A nanobody against the citrate lyase acyl carrier protein

The surface covered by this nanobody consisted of a beta strand and a neighbouring helical stretch of the citrate lyase acyl carrier protein from Bacillota. The strand offered backbone groups for pairing, while polar and hydrophobic side chains lay along both elements. All structures described here, and every gain, loss or tie in binding, were computed rather than measured.

Target sequence: MKILNTAVAGTLESSDVYVKVEPSDTLEISIESVVYNQFAEEIRASVESVLNELGVESGKISINDKGAIDCVIQARVETAIKRAGGNH

Starting nanobody: QVQLVESGGGLVQSGDSLRLSCTASGRISDLDRLGWYRQAPGKRRELVADIDSNGNTNYADSVKGRFTISRDNTKDTVYLQMNSLKPEDTAVYYCNAFNKEKNTYYWGKGTQVTVSS

Backbone model:
């Protein structure tokens, strides 16, 4: 899938994650989290797993995590990518 | 933002050597970690080697003793010297960088390495 438009998913509420995706010629993943020091690598791995599964090769993915579990992070990333790469 | 461009991939025979290069659009001295990952068809992307800003290196067990990562801050380039190549090293090799200040990971588009028996 390709990121063709800017899109968002999720919220900044407790236990949720806010995901923004934007078109880019590079692949960039930016992570902010209330549990950054403890779980940054796990969060990155969860995001990259979804990008790999969906075949995303470029774009800017911005994560603002408020304590979401991995399956929520993955769901919001997938939703944002589908919103960004679907219908025009 | 940092653009990473890989080069040096190709088709080689078992036992051959290749040197991969990854050139950054910005100064690599500003990056906290630089590295190489690879992905074979149908497999997960795996770490091959990385190097931090202090020169500390880390290698996957499967490449220890055969591969060497290095960096040249004056050329904004990270290298992967791959010796004694095997068919199982066949993959797309991706350059990766991490900027801790921005909490941002950057990826290149990859270069194909194919090792025939």
């Amino acid at each position: 899938m390709k990121i063709l438009n800017t899109a968002v998913a999720g919220t900044l509420e407790s236990s949720d994650v806010y995901v923004k995706v934007e078109p880019s010629d590079t692949l960039e993943i930016s992570i902010e989290s209330v549990v950054y020091n403890q779980f940054a690598e796990e969060i990155r791995a969860s995001v990259e797993s979804v990008l790999n599964e969906l075949g995303v090769e470029s774009g800017k993915i911005s994560i603002n995590d408020k304590g979401a579990i991995d399956c929520v992070i993955q769901a919001r990333v997938e939703t944002a990518i589908k919103r960004a790469g679907g219908n025009h | 933002q940092v653009q990473l461009v890989e080069s040096g991939g190709g088709l080689v025979q078992s036992g051959d050597s290749l040197r991969l290069s990854c050139t950054a659009s910005g100064r690599i001295s500003d990056l906290d970690r630089l590295g190489w990952y690879r992905q074979a068809p149908g497999k997960r992307r795996e770490l091959v080697a990385d190097i931090d800003s202090n020169g500390n290196t880390n290698y996957a067990d499967s490449v220890k003793g055969r591969f060497t990562i290095s960096r040249d801050n004056t050329k904004d380039t990270v290298y992967l010297q791959m010796n004694s190549l095997k068919p199982e090293d066949t993959a797309v090799y991706y350059c990766n960088a991490f900027n801790k200040e921005k909490n941002t990971y950057y990826w290149g588009k990859g270069t194909q390495v194919t090792v025939s028996s």

Residues were numbered sequentially along each chain, without an antibody scheme. The binder's CDR3 loop ran along the strand, with Asn103, Tyr105 and the adjoining framework residue Trp107 forming backbone hydrogen bonds to the target's Ile31, Ile29 and Leu27, respectively. Each trial edited the best design so far, here called the template.

The first trial made the edit Y105W, replacing a tyrosine that lay against the target's Ile31 and Arg44. The predicted outcome for binding was no appreciable change, and the template was kept. Tryptophan preserved both the packing and the backbone pairing, suggesting that either ring could cover this patch.

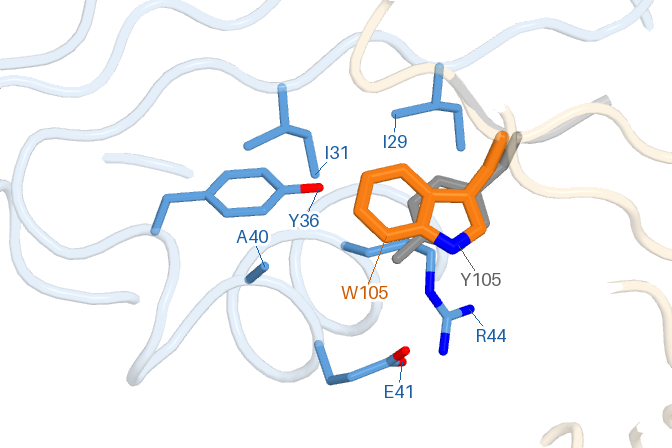
Y105W beside target Ile29, Ile31 and Arg44, with the old side chain in gray, the new one in orange and target residues in blue. Dashes in these pictures mark polar contacts in a single prediction; the description keeps to bonds found in a majority of the models.

Y105I exchanged the same tyrosine, and its contacts with target Ile31 and Arg44, for a branched aliphatic residue. This was predicted to impair binding. No reliable complex emerged, so the cause was uncertain, but isoleucine may have lacked the reach and flat face of a ring.

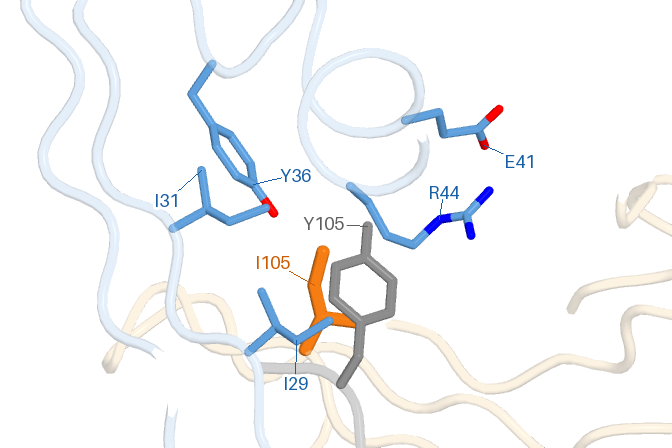
Y105I with target Ile29, Ile31 and Arg44.

N103W+T104S altered adjacent loop residues: Asn103 hydrogen-bonded to the target's Tyr36 and Ile31 backbone, and Thr104 to its Ser30. The modelled interaction lost strength against the template. The variant could not be placed with confidence, and neither edit could be blamed individually.

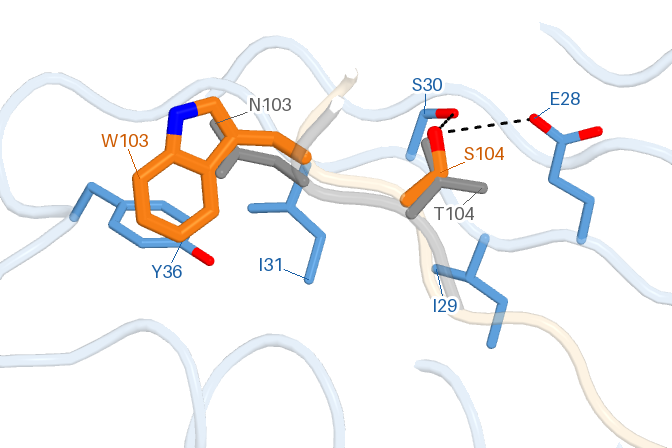
N103W+T104S with target Ser30, Ile31 and Tyr36.

The next variant, N103K, replaced only the asparagine that touched target Ile31 and Tyr36. Its predicted binding was far stronger than that of the template, which it replaced. Lysine gave up the asparagine's side-chain hydrogen bonds but kept the backbone pairing, lay against Tyr36 and formed a salt bridge with target Glu32. The binder's Tyr105 also gained a hydrogen bond to target Glu41. A long, flexible chain ending in a positive charge appeared well matched to an aromatic ring with an acid nearby.

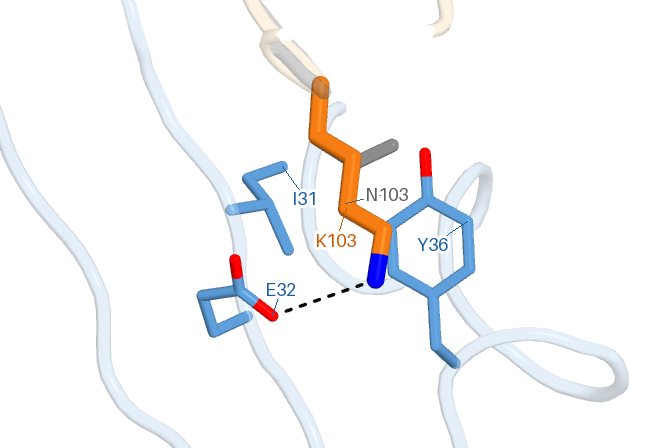
N103K with target Ile31, Glu32 and Tyr36.

On this template, T104Y replaced the threonine bonded to target Ser30. The computed result was a large decline in binding. The model gave no dependable arrangement of the chains, though a bulky ring may have been hard to accommodate beside the paired strands.

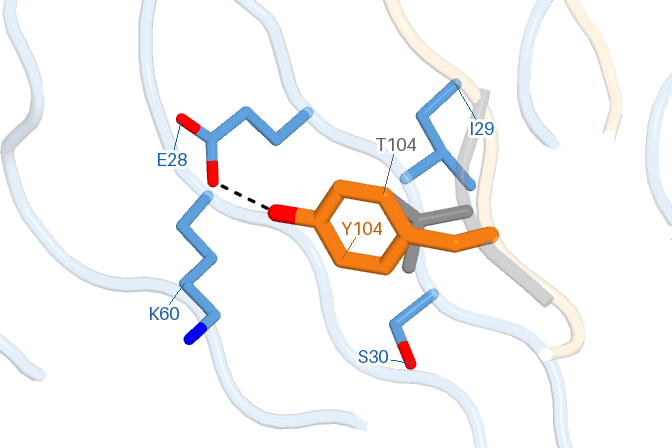
T104Y with target Glu28, Ser30 and Lys60.

N54G+F98D changed a CDR2 asparagine with no lasting target contact and a CDR3 phenylalanine that only grazed target Tyr36. The pair was expected to weaken binding. Gly54 likewise made no stable contact, while Asp98 sat close to target Glu41, and the bond from the binder's Tyr105 to that glutamate disappeared. Repulsion between the acids was a plausible cause, although an effect of the glycine on CDR2 could not be excluded.

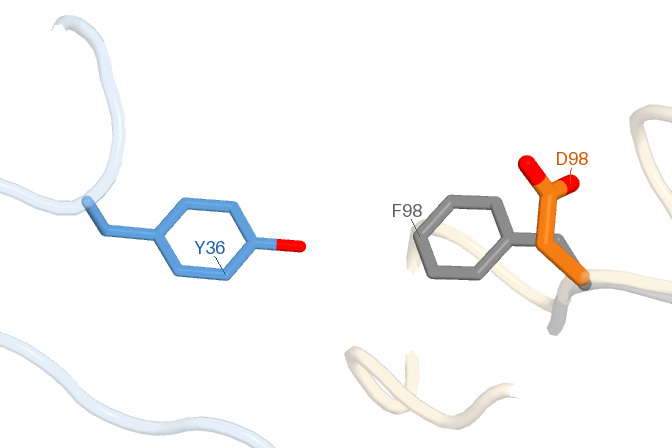
F98D with target Tyr36.

T104R put a long, basic side chain in place of the threonine facing target Ser30. The interaction was predicted to lose much of the template's strength. Arginine still bonded to Ser30, but it brought its charge near target Lys60, and the binder shifted. Both bulk and repulsion may have contributed, so a charge that suited position 103 did not necessarily suit its neighbour.

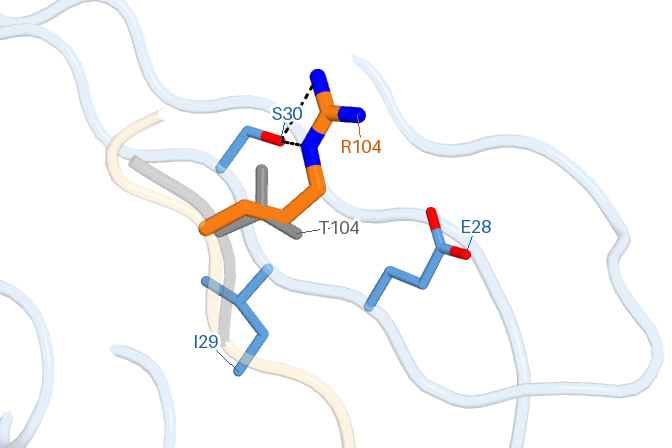
T104R with target Glu28, Ile29 and Ser30.

Y105W was then assessed alongside Lys103, where the tyrosine bonded to target Glu41 as well as resting on Ile31 and Arg44. Predicted binding was on par with the template, which remained in place. Tryptophan retained the packing and backbone pairing without the Glu41 bond, implying that this bond was dispensable or that the larger ring compensated for it.

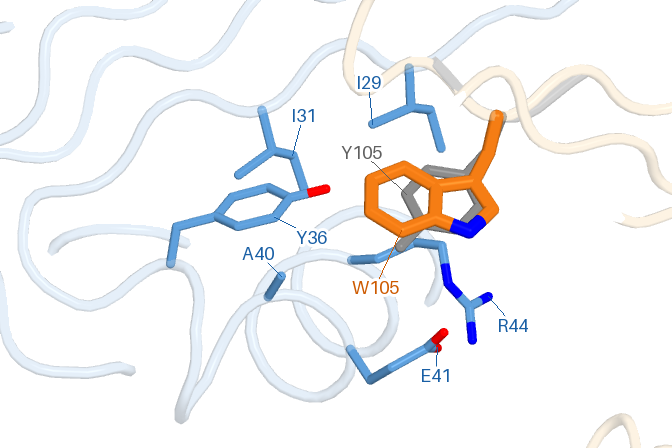
Y105W with target Ile31, Glu41 and Arg44.

The edit Y105M substituted a flexible chain for the ring touching target Ile31, Glu41 and Arg44. The expected outcome was a decline in binding. Methionine kept the backbone pairing and the Arg44 contact but lost Ile31 and Glu41. Since tryptophan had managed without Glu41, poorer coverage of Ile31 was the likelier explanation.

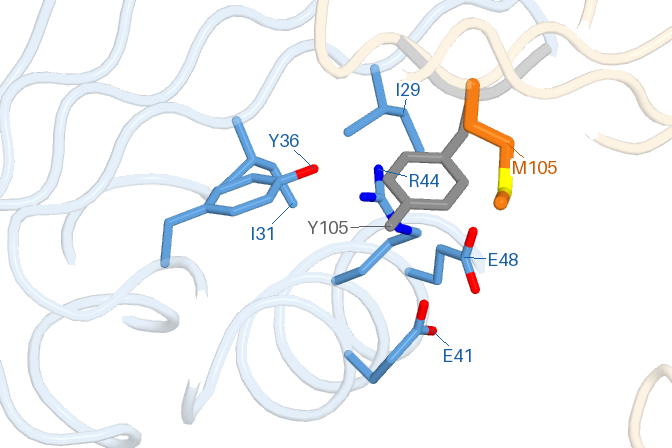
Y105M with target Ile31, Glu41 and Arg44.

Y106H changed the tyrosine lying against target Glu28, and was predicted to reduce binding. Histidine still touched Glu28, and the binder's Thr104 now did too, so the contacts did not explain the loss.

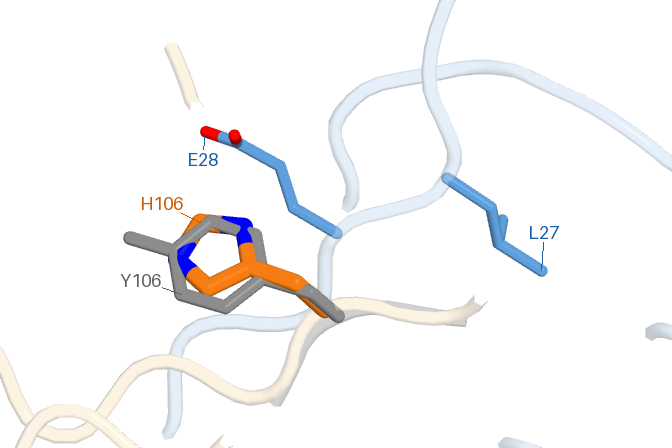
Y106H with target Leu27 and Glu28.

K103F replaced the lysine that bridged to target Glu32 and leaned on Tyr36. The modelled interaction weakened sharply against the template, and no trustworthy binding geometry was found. Phenylalanine could not form the salt bridge, and its rigid ring may also have fitted poorly.

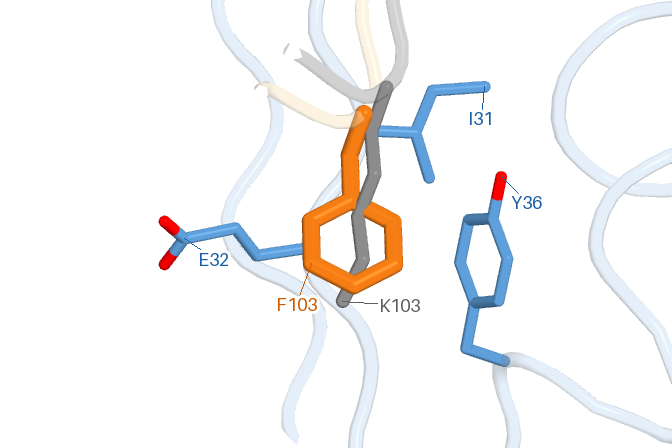
K103F with target Ile31, Glu32 and Tyr36.

In the Y105R variant, arginine succeeded the tyrosine contacting target Ile31, Glu41 and Arg44. Its predicted binding was far weaker than the template's. With no well-defined complex to inspect, the reason remained conjectural: the edit removed an aromatic face and may have placed a positive charge beside the target's own arginine.

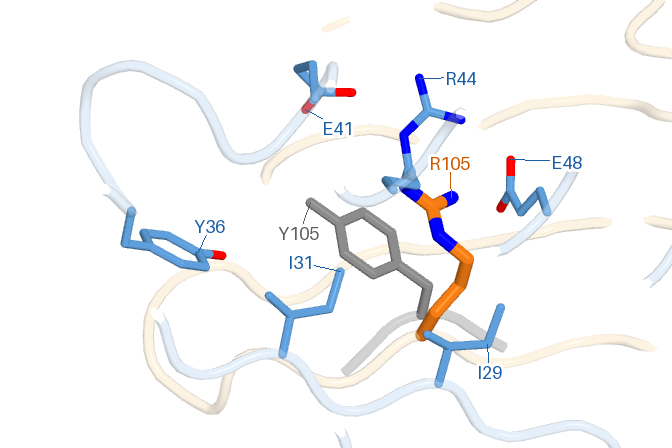
Y105R with target Ile31, Glu41 and Arg44.

K103L made an aliphatic substitution for the lysine touching target Glu32 and Tyr36. The computed outcome was a large drop in binding. Leucine maintained the backbone pairing and packed against target Ile31 and Tyr36, but the salt bridge was gone, as was the bond from binder Tyr105 to target Glu41. Together with the phenylalanine result, this suggested that hydrophobic contact could not replace lysine's charge.

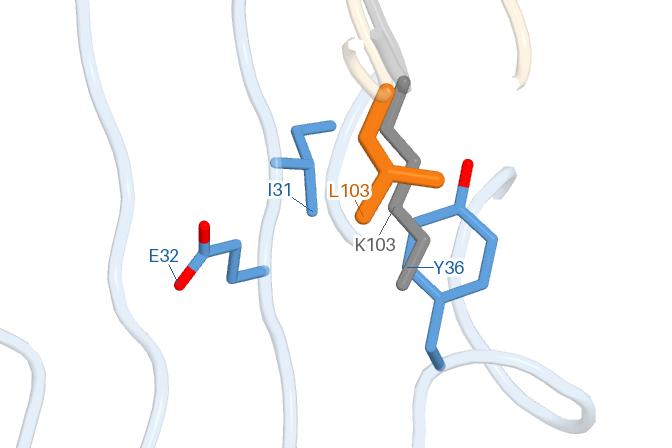
K103L with target Ile31, Glu32 and Tyr36.

F98Y+Y106R edited the phenylalanine that brushed target Tyr36 and the tyrosine resting on target Glu28. The combination was predicted to improve binding, and it became the template. The new hydroxyl of Tyr98 bonded to Tyr36, while Arg106 kept the packing on Glu28 and added a salt bridge. Elsewhere, the binder's Arg44, Thr104 and Tyr105 gained packing against target Asn52, Glu28 and Glu41, respectively. Binder Gln3 lost touch with target Thr26, and Trp107 lost a hydrogen bond to target Glu48. Both edits supplied complementary polar groups, but their contributions could not be separated.

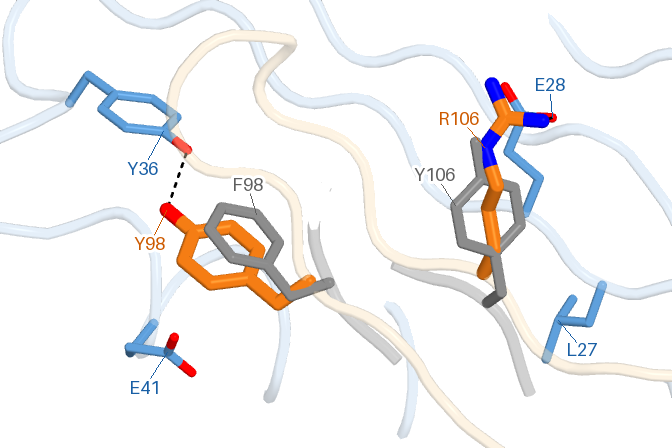
F98Y+Y106R with target Glu28, Tyr36 and Glu41.

Y105W was applied to this template, in which the tyrosine lay against target Ile31, Glu41 and Arg44 and bonded to Glu41. The predicted interaction gained strength, and the edit was carried forward. Tryptophan relinquished Glu41, kept Ile31, Arg44 and the backbone pairing, and now also reached target Ala40. The edits at positions 98 and 106 may have settled the loop so that the larger ring could use this additional hydrophobic surface, making a previously neutral substitution useful.

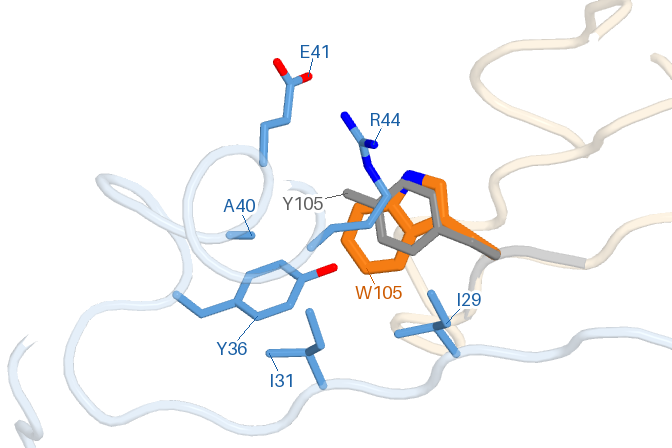
Y105W with target Ile31, Ala40 and Arg44.

The K100R+T104I variant changed a lysine that scarcely met target Tyr36 and the threonine touching target Glu28 and Ser30. Its predicted binding was on par with the template, which was retained. Arg100 bonded to target Asn37, while Ile104 packed on Glu28 and Ser30 without the threonine's hydrogen bond. The edits may each have been neutral or may have offset one another.

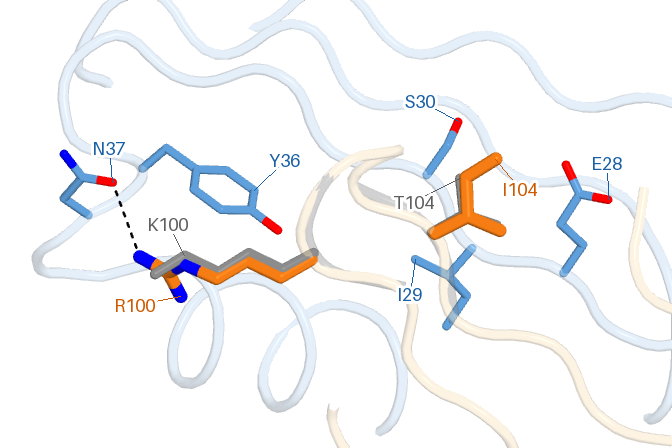
K100R+T104I with target Glu28, Ser30 and Asn37.

The best design overall carried F98Y+N103K+Y105W+Y106R. It was predicted to bind far more strongly than the starting nanobody, through a confidently modelled interface.

Final nanobody: QVQLVESGGGLVQSGDSLRLSCTASGRISDLDRLGWYRQAPGKRRELVADIDSNGNTNYADSVKGRFTISRDNTKDTVYLQMNSLKPEDTAVYYCNAYNKEKKTWRWGKGTQVTVSS

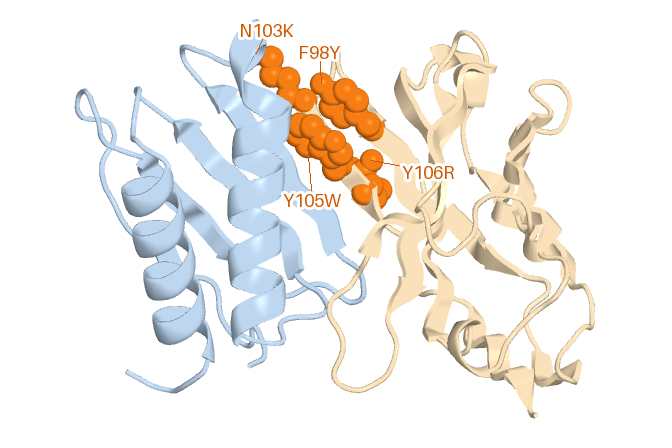
The whole final complex, with the target in pale blue, the binder in pale orange and the side chains that differ from the start as orange spheres.

The predictions favored a binder that paired its backbone with target Leu27, Ile29 and Ile31 through positions 107, 105 and 103. Position 103 did best with lysine, which reached the target's Glu32 while lying against Tyr36. Position 105 called for a large aromatic ring over target Ile31 and Arg44, with tryptophan preferred once Tyr98 and Arg106 were present. Those residues, directed at target Tyr36 and Glu28, were favored as a pair. Position 104 suited a compact residue such as threonine beside target Ser30, and isoleucine was tolerated in combination with Arg100. Trp107, never varied, packed on target Leu27, Ile29 and Glu48.

The predictions disfavored hydrophobic replacements at 103, tyrosine or arginine at 104, non-aromatic residues at 105, histidine at 106 and, less certainly, an acid at 98. Positive charge appeared useful where it met the target's Glu28 or Glu32, and costly where it could approach the target's Arg44 or Lys60.